# Reading an Interface: A Binder for a DUF4402 Domain

The target is a DUF4402 domain-containing protein from Novosphingobium; the sequence used may be one domain of it. The binder is a small designed protein of 94 residues. The structures and the effects of all changes are computed from modelled interfaces, not measured by experiment, so whether any candidate really binds is unknown.

Target sequence: MRHPCSNPPASRYRRAGIGCIAAAGLALTATPAAAGTVELVVVQPLDFGAMVVLGAARKQITPDGRITASGLAAVPGAREGAAEFILRYRPDSPGRSALLLVTLATASPLTVNGSTGTLTGLATDLPGLLGLTNGQSRTLRLTPCAALLCETRIRVGGTLTLSGGSTAASFSFPLQVTARLLAEL

Starting binder sequence: KFLDEDGGDVIEVEFQHDDDDSAEIIAEKVIKAAEDLLKDYDFVRIKTKFKSDEYMRRFVAYLYKLAEDGYDVEVPEVIDKDGVEELTYLIARK

Predicted complex (target, then binder):
């Protein structure tokens, strides 16, 4: 393990590739086709609504919208819910699947009216994105799209931990989610 | 399937290819290099530069095809610098 040593064409990390094979694949000049596309539509942010912080407070929203809270009093009528996005995949031909790099980022902590809200415990209802945390990326493979357009809904929940003042505050996290097409398979 | 590098020995390499190599030839060379390296390591972490997004996508598609039966592949990062795509990817035996 300690020092990689190999032959020149498939060699060590400094020269892993030599052009000796370059001539073998020249017969494969394909006419470029229009690449498939991926679009991410923001439906709504991760919105914890408005509250009065009574002490050390915590509020959790699951991807399916279930809410638990402690240490706070909810202000009625305020909007709250998991973040939602629609991922639109237009394959280069029907039946393709896509390989995507998905990145999630948000500004946390936020300070509103003297209260500081820290967002942790991000959770999604899409199994391929389990464990995705703020500032991280995951490789997501979509199911084959037999149509000209397939849509995937992604919901994101999280946990808000509150500290600081005892005045009313609203916390909404505009999640910056990107999806980059890596390949069509 | 998420690849967890913390569970094994990792070698990090930068793979350089000839300017004339097709994306498919580069993928074949990468798989051969990975086969050799995986004799001594649990994971191979590779960085490769591509002249365009289209070139990179062809490489990734073909790499996944070649790896289908014997290897797991994951892409943790792609960086775009002035149109050059710098792909970082991880290969392990299934």
């Amino acid at each position: 393990m300690r020092h990689p040593c190999s032959n020149p064409p498939a060699s060590r990390y400094r020269r892993a590739g030599i052009g000796c094979i370059a001539a073998a694949g020249l017969a494969l000049t394909a006419t470029p086709a229009a690449a498939g596309t991926v679009e991410l539509v923001v439906v709504q942010p991760l919105d914890f609504g408005a509250m009065v912080v009574l002490g050390a407070a915590r509020k959790q929203i699951t991807p399916d919208g279930r809410i638990t809270a402690s240490g706070l009093a909810a202000v009625p009528g305020a909007r709250e819910g998991a973040a939602e996005f629609i991922l639109r995949y237009r394959p280069d031909s029907p039946g393709r699947s896509a390989l995507l790099l998905v990145t999630l980022a948000t500004a946390s902590p936020l300070t509103v009216n003297g209260s500081t809200g820290t967002l942790t415990g991000l959770a999604t209802d899409l199994p391929g994105l389990l464990g995705l945390t703020n500032g991280q990326s995951r490789t997501l493979r979509l199911t084959p799209c037999a149509a000209l357009l397939c849509e995937t809904r992604i919901r994101v929940g999280g946990t808000l931990t509150l500290s600081g003042g005892s005045t009313a505050a609203s916390f909404s996290f505009p999640l910056q989610v990107t999806a980059r097409l890596l390949a069509e398979l | 399937k998420f690849l967890d590098e913390d569970g094994g020995d990792v070698i990090e390499v930068e793979f350089q290819h000839d300017d004339d190599d097709s994306a498919e030839i580069i993928a074949e060379k990468v798989i051969k290099a990975a086969e050799d390296l995986l004799k001594d390591y649990d994971f191979v972490r590779i960085k490769t530069k591509f002249k365009s997004d289209e070139y990179m996508r062809r490489f990734v598609a073909y790499l996944y095809k070649l790896a289908e039966d014997g290897y797991d592949v994951e892409v943790p990062e792609v960086i775009d610098k002035d149109g050059v795509e710098e792909l970082t990817y991880l290969i392990a035996r299934k």

The site on the target is mostly strand. Leu99, Leu101, Leu181, Leu182, Ala183 and Leu185 make it greasy, Ser137 and Thr139 add polar groups, and Arg138 and Arg180 bring positive charge. Ala35 and Leu130 sit in loops nearby.

In the starting model, the binder's helix 2 lays Arg57 on target Leu181 and Leu182, Val60 on Leu182 and Ala183, and Tyr64 on Leu99. Its strand 3 places Val75 on Leu182, with a backbone hydrogen bond to Thr139, and Val78 on Leu101 and Arg180. Binder Asp53 and Glu85 form salt bridges with Arg180, Phe2 lies on Arg138, and Val13 lies on target Tyr13.

## 1. Val13 to Leu, Glu14 to Arg, Phe15 to Ala, Tyr41 to Gln

Q: The first candidate makes four changes. In strand 1, Val13 rests on target Tyr13 and Glu14 grazes Tyr13 and Arg14; Phe15 and Tyr41, both in loops, touch nothing steadily. What happens when all four change?

A: The candidate scores level with the starting design, which stays the best design so far. The pose shifts: Leu13 has no steady contact and Arg14 only grazes target Ile18. Binder Glu74 gains a hydrogen bond to Thr139 while Phe2 leaves Arg138. With contacts both won and lost, a near-tie is plausible.

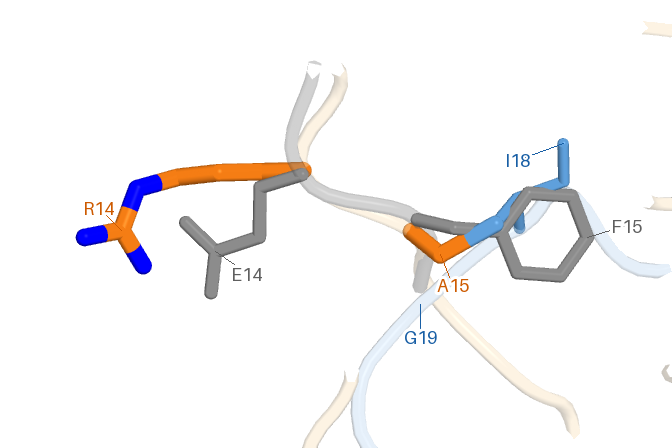
Glu14 to Arg and Phe15 to Ala, with the old binder laid onto the new pose: old side chains gray, new ones orange, target Ile18 and Gly19 blue. Only one of the repeated predictions is pictured each time, with dashes for its possible hydrogen bonds; the text follows the consensus of the predictions, so the two can differ.

## 2. Tyr41 to Pro

Q: Tyr41 sits in a binder loop without a steady target contact. Does a rigid proline matter there?

A: Predicted affinity is essentially unchanged, so the change is not carried forward. Pro41 also makes no steady contact. The pose shifts and Phe2 loses its packing on Arg138, yet the ranking hardly moves, which suggests that this contact contributes little.

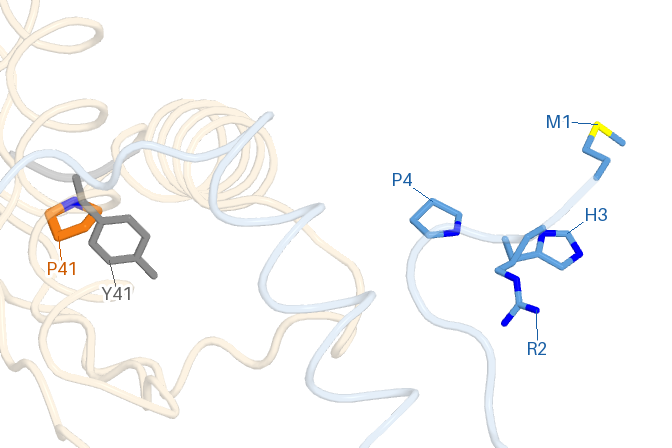
Tyr41 to Pro, with target Met1, Arg2, His3 and Pro4 drawn.

## 3. Asp18 to Pro, Lys47 to Ile, Tyr64 to Phe, Glu85 to Gln

Q: Asp18 (loop) and Lys47 (strand 2) have no steady contact. Tyr64 in helix 2 packs on target Leu99, and Glu85 in strand 4 holds a salt bridge with Arg180. Can the binder absorb all four changes?

A: It underperforms in silico by a wide margin, and the best design so far stands. The model offers no trustworthy placement, so new contacts cannot be read. Losing the charge at Glu85 may contribute, but the four effects cannot be separated.

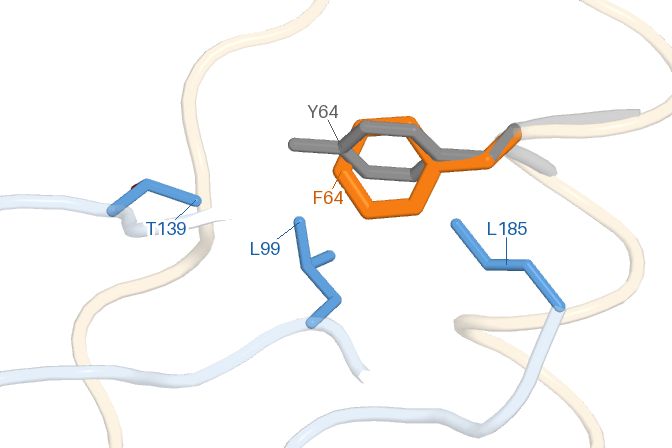
Tyr64 to Phe, the variant laid onto the earlier design's pose, with target Leu99, Thr139 and Leu185 drawn.

## 4. Asp9 to Phe, Val13 to Ile, Asp36 to Leu, Ala61 to Met

Q: This candidate adds bulk and grease. Asp9 (loop) and Asp36 (helix 1) have no steady contact, Val13 packs on target Tyr13, and Ala61 in helix 2 lightly touches Ala183, Glu184 and Leu185. Does more hydrophobic surface help?

A: The combination is computed to be strongly unfavorable and is dropped. The binder settles in a different pose, with Ile13 on target Ala73 and Leu36 on Ser166, while Phe9 and Met61 find no steady partner. The added grease probably favors other surfaces, though no single change can be blamed.

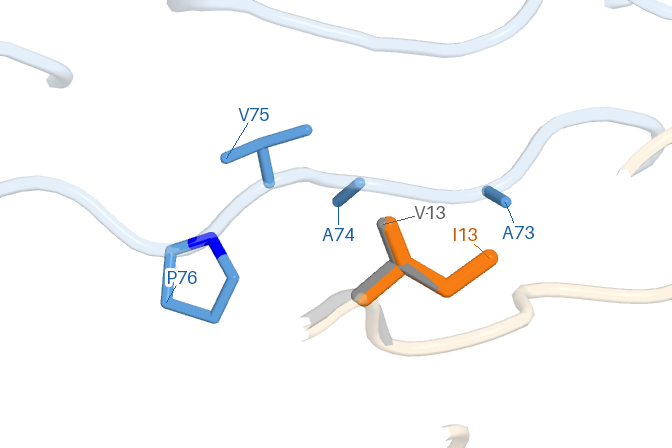
Val13 to Ile, with the old binder laid onto the new pose and target Ala73, Ala74, Val75 and Pro76 drawn.

## 5. Glu14 to Arg

Q: Here one change from the first candidate stands alone. Glu14 only brushes target Tyr13 and Arg14. What does reversing its charge do?

A: Predicted affinity is far lower, and Glu14 stays. No reliable pose emerges. Repulsion from target Arg14 is an easy guess, but the same arginine was tolerated among the first candidate's changes, so charge alone does not settle the matter.

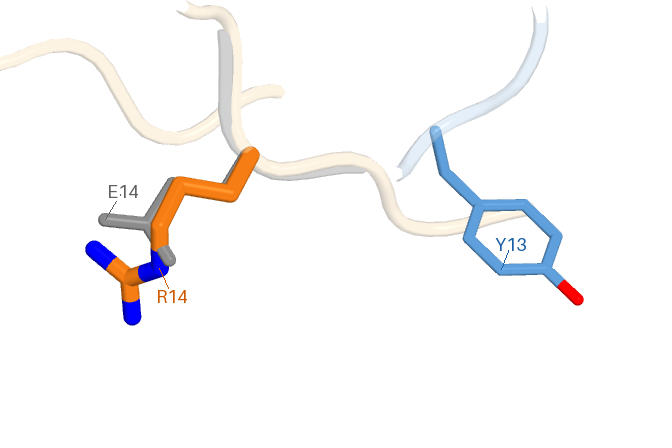
Glu14 to Arg, the variant laid onto the earlier design's pose, with target Tyr13 drawn.

## 6. Arg57 to Ile

Q: Arg57, in helix 2, lies along target Leu181 and Leu182. Since its neighbors are greasy, would isoleucine suit them better?

A: The change scores far below the best design so far, which keeps Arg57. The new placement is too uncertain to yield contacts. Isoleucine is shorter and uncharged, so the likely loss is arginine's reach and polar character.

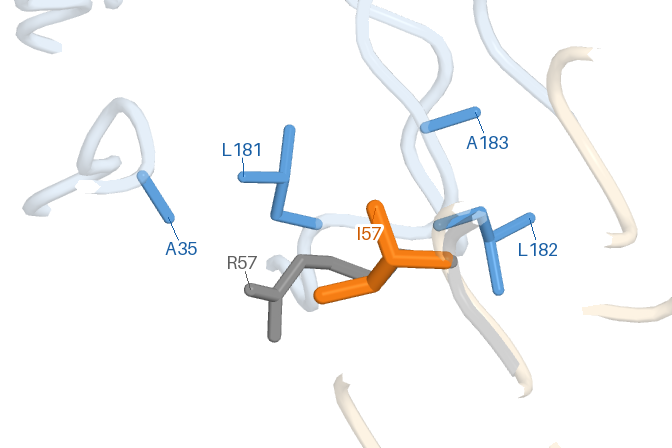
Arg57 to Ile, the variant laid onto the earlier design's pose, with target Ala35, Leu181, Leu182 and Ala183 drawn.

## 7. Phe15 to Tyr, Tyr41 to Asn, Met56 to Lys, Val60 to Ile

Q: Loop residues Phe15 and Tyr41 have no steady contact. In helix 2, Met56 grazes Arg180 and Leu182, while Val60 packs on Leu182 and Ala183. How does this mixed set fare?

A: It is expected to reduce affinity greatly, and none of it is kept. The model cannot place the complex with confidence. Lysine near Arg180 might add repulsion, and isoleucine might crowd Val60's spot, but the set does not say which change, if either, is responsible.

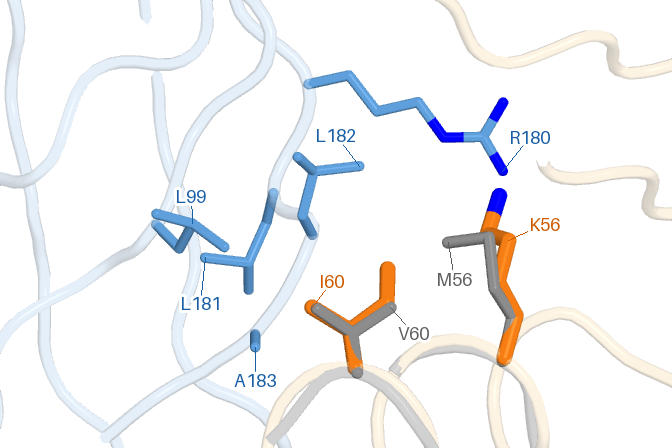
Val60 to Ile and Met56 to Lys, the variant laid onto the earlier design's pose, with target Leu99, Arg180, Leu181, Leu182 and Ala183 drawn.

## 8. Asp6 to Glu

Q: Asp6 lies in a loop with no steady target contact. Does a slightly longer acid alter anything?

A: Nothing much: the candidate performs on a par in silico, and the best design so far remains in place. The pose shifts, but Glu6 still has no steady contact. Keeping the same charge away from the interface is a plausible reason for the small effect.

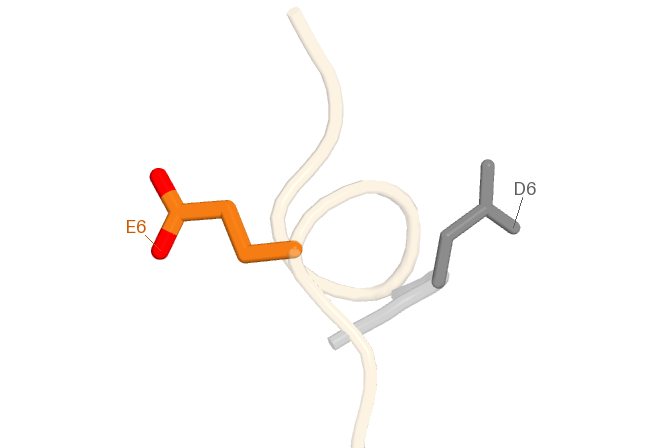
Asp6 to Glu, with the old binder laid onto the new pose; no target residue is close enough to be drawn.

## 9. Glu12 to Val

Q: Glu12, in strand 1, also lacks a steady contact. Is it equally free to change?

A: This one is computed to be unfavorable, and Glu12 stays. The pose shifts, and Val12 makes no steady contact either. The contacts do not explain the loss; they show only that a residue without a partner is not necessarily neutral.

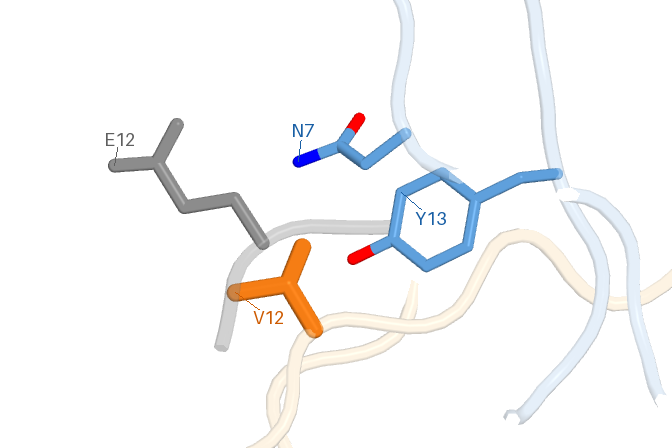
Glu12 to Val, with target Asn7 and Tyr13 drawn.

## 10. Glu85 to Leu

Q: Glu85, in strand 4, forms a salt bridge with target Arg180. Can leucine stand in for it?

A: Predicted affinity is lower, so Glu85 is retained. The pose shifts and Leu85 merely brushes Arg180. The likely reason is simple: leucine has no negative charge to pair with the arginine.

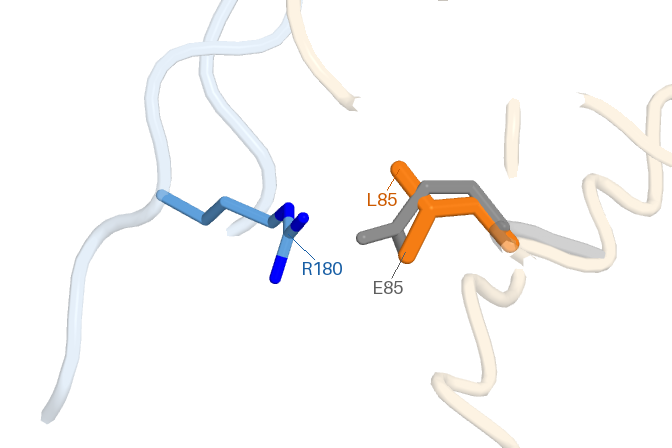
Glu85 to Leu, with the old binder laid onto the new pose and target Arg180 drawn.

## 11. Pro76 to Thr

Q: Pro76, in strand 3, lightly touches target Leu101 and Ser137. What does threonine do there?

A: The candidate outperforms in silico and becomes the best design so far, carrying Thr76 forward. Thr76 has the same light contacts as the proline. The pose shifts, however, and Met56 now packs on Leu182, so the gain may come from that better-filled greasy contact.

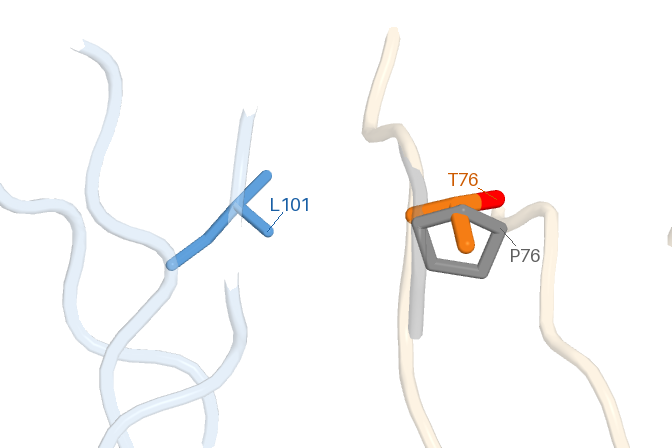
Pro76 to Thr, with target Leu101 drawn.

## 12. Phe2 to Arg, Arg57 to Phe, Tyr64 to Met, Glu77 to Lys

Q: With Thr76 in place, four contact residues change. Phe2 packs on Arg138, Arg57 on Leu181 and Leu182, and Tyr64 on Leu99, while Glu77 in strand 3 grazes Leu101. Can they all be swapped?

A: The set scores far below the best design so far and is discarded. Its pose is not dependable. Two changes add positive charge to a binder facing target arginines, a possible cause, but the set cannot apportion the damage.

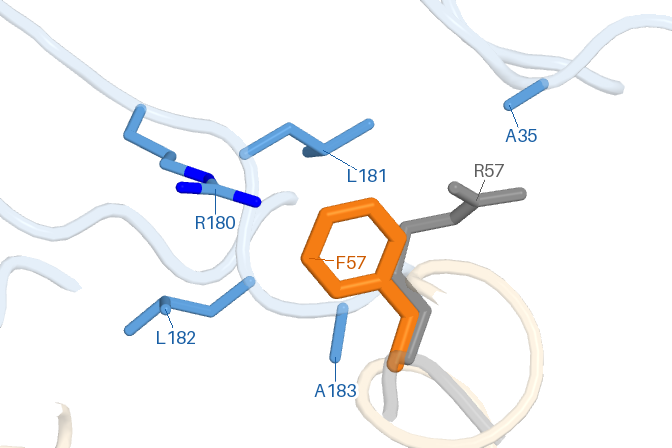
Arg57 to Phe, the variant laid onto the earlier design's pose, with target Ala35, Arg180, Leu181, Leu182 and Ala183 drawn.

## 13. Arg57 to Leu

Q: Arg57 still lies on Leu181 and Leu182. Does leucine, more flexible than isoleucine, do any better as a replacement?

A: No; it is expected to reduce affinity sharply, and Arg57 remains. Again the model commits to no clear pose. Leucine and isoleucine both fail alone, which supports the inference that grease cannot replace a long, charged side chain here.

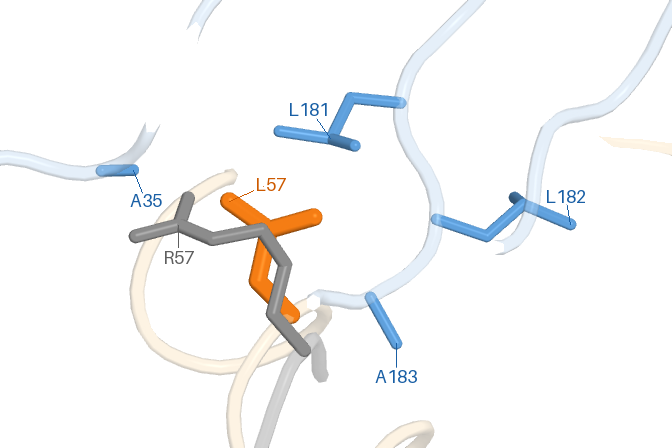
Arg57 to Leu, with target Ala35, Leu181, Leu182 and Ala183 drawn.

## 14. Val78 to Leu

Q: Val78, in strand 3, packs on target Leu101 and Arg180. Is there room for a somewhat larger greasy residue?

A: The change is computed to be favorable, and Leu78 joins Thr76 in the new best design so far. Leu78 packs on Arg180, while neighboring Val75 takes up packing on Leu101. The larger side chain probably lets the two share the surface more fully.

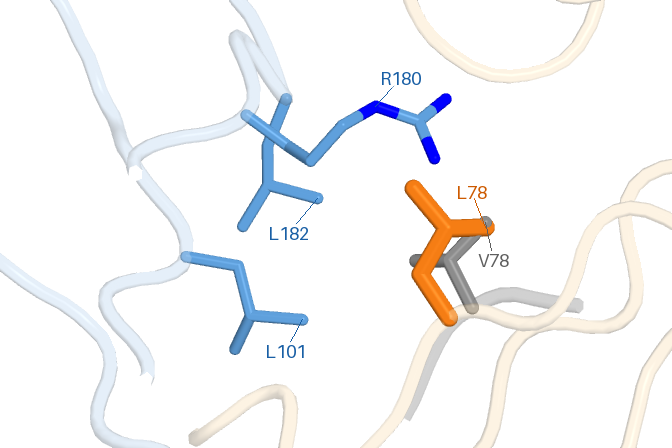
Val78 to Leu, with target Leu101, Arg180 and Leu182 drawn.

## 15. Glu77 to Arg

Q: Glu77 only grazes Leu101. Does its charge matter, given so light a contact?

A: Apparently so: arginine underperforms in silico by a wide margin, and Glu77 stays. The resulting pose is too doubtful to read. A positive charge in place of a negative one, on a surface that includes Arg138 and Arg180, is the likely problem.

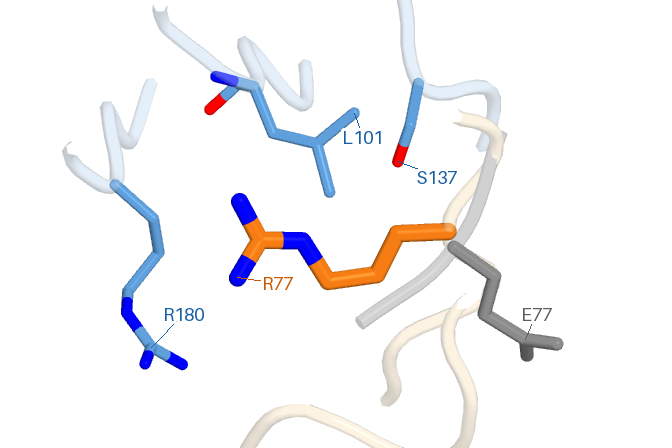
Glu77 to Arg, the variant laid onto the earlier design's pose, with target Leu101, Ser137 and Arg180 drawn.

## 16. Glu54 to Ser

Q: Glu54, in helix 2, has no steady contact. Can it become a small, neutral serine?

A: The candidate scores below the best design so far, and Glu54 is kept. Ser54 touches nothing steadily, but the pose shifts and Val75 loses its packing on Leu101. That lost greasy contact may account for the drop, though why this change causes it is unclear.

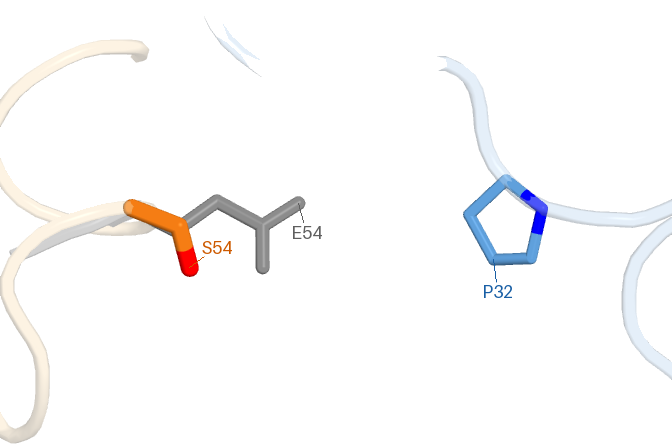
Glu54 to Ser, with target Pro32 drawn.

## 17. Glu14 to Pro, Tyr55 to Met, Met56 to Arg, Tyr64 to Phe

Q: Glu14 and Tyr55 now have no steady contact. Met56 packs on Leu182 and Tyr64 on Leu99. What do these four changes do together?

A: Predicted affinity is higher, and all four are carried forward. Arg56 hydrogen-bonds through its side chain to the backbone of Leu181 and Leu182 and still packs on Leu182; Phe64 packs on Leu99 and Thr139. Elsewhere, Glu74 bonds to the backbone of Thr139, and Leu78 gains a backbone hydrogen bond to Arg180. Arg57 moves from the two leucines to Ala35, and Asp53 loses its salt bridge. The new hydrogen bonds plausibly outweigh those losses, but the four changes are not isolated from one another.

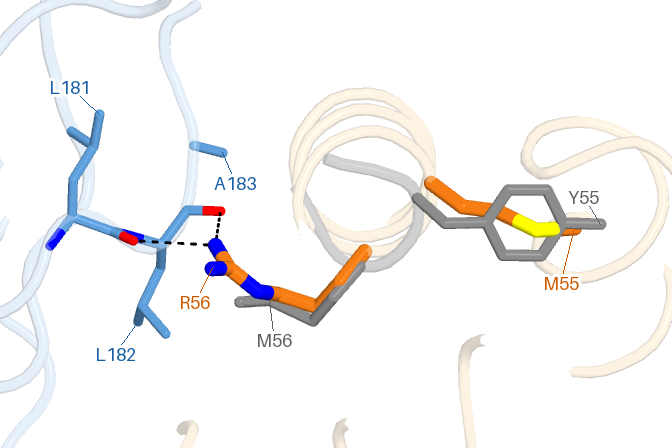
Met56 to Arg and Tyr55 to Met, with target Leu181, Leu182 and Ala183 drawn.

## The final design

The last candidate is the best overall, and its predicted affinity is far higher than the starting design's. It carries Pro76 to Thr, Val78 to Leu, Glu14 to Pro, Tyr55 to Met, Met56 to Arg and Tyr64 to Phe.

Final binder sequence: KFLDEDGGDVIEVPFQHDDDDSAEIIAEKVIKAAEDLLKDYDFVRIKTKFKSDEMRRRFVAYLFKLAEDGYDVEVTELIDKDGVEELTYLIARK

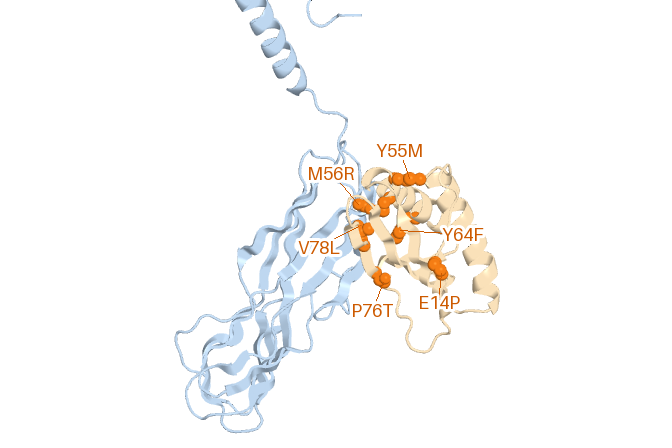
The whole final complex, target pale blue and binder pale orange, with side chains that differ from the start shown as orange spheres.

## What this target wants from a binder

The predictions favor a binder that covers the target's leucines with helix 2 and strand 3 while meeting its strand backbone with hydrogen bonds. In helix 2, position 57 wants arginine: isoleucine and leucine each fail alone, and phenylalanine fails within a set. Position 56 appears to suit arginine, which can both bond to backbone and pack on Leu182, though it was tried only alongside other changes. Val60 fits against Leu182 and Ala183. Position 64 can take an aromatic residue against Leu99; phenylalanine appears in both a failing and a winning set, so its own effect stays open.

In strand 3, Val75 and Leu78 supply modest greasy side chains and backbone hydrogen bonds, Thr76 is preferred to proline, and Glu74 can reach Thr139. Position 77 favors a negative charge, and arginine there is best avoided. Glu85 is better than leucine in the starting context, although it is not among the final design's main contacts.

Finally, the predictions advise against scattering extra grease over the binder or treating residues without contacts as free to change. Glu12 and Glu54 touch nothing steadily, yet replacing either is computed to cost affinity.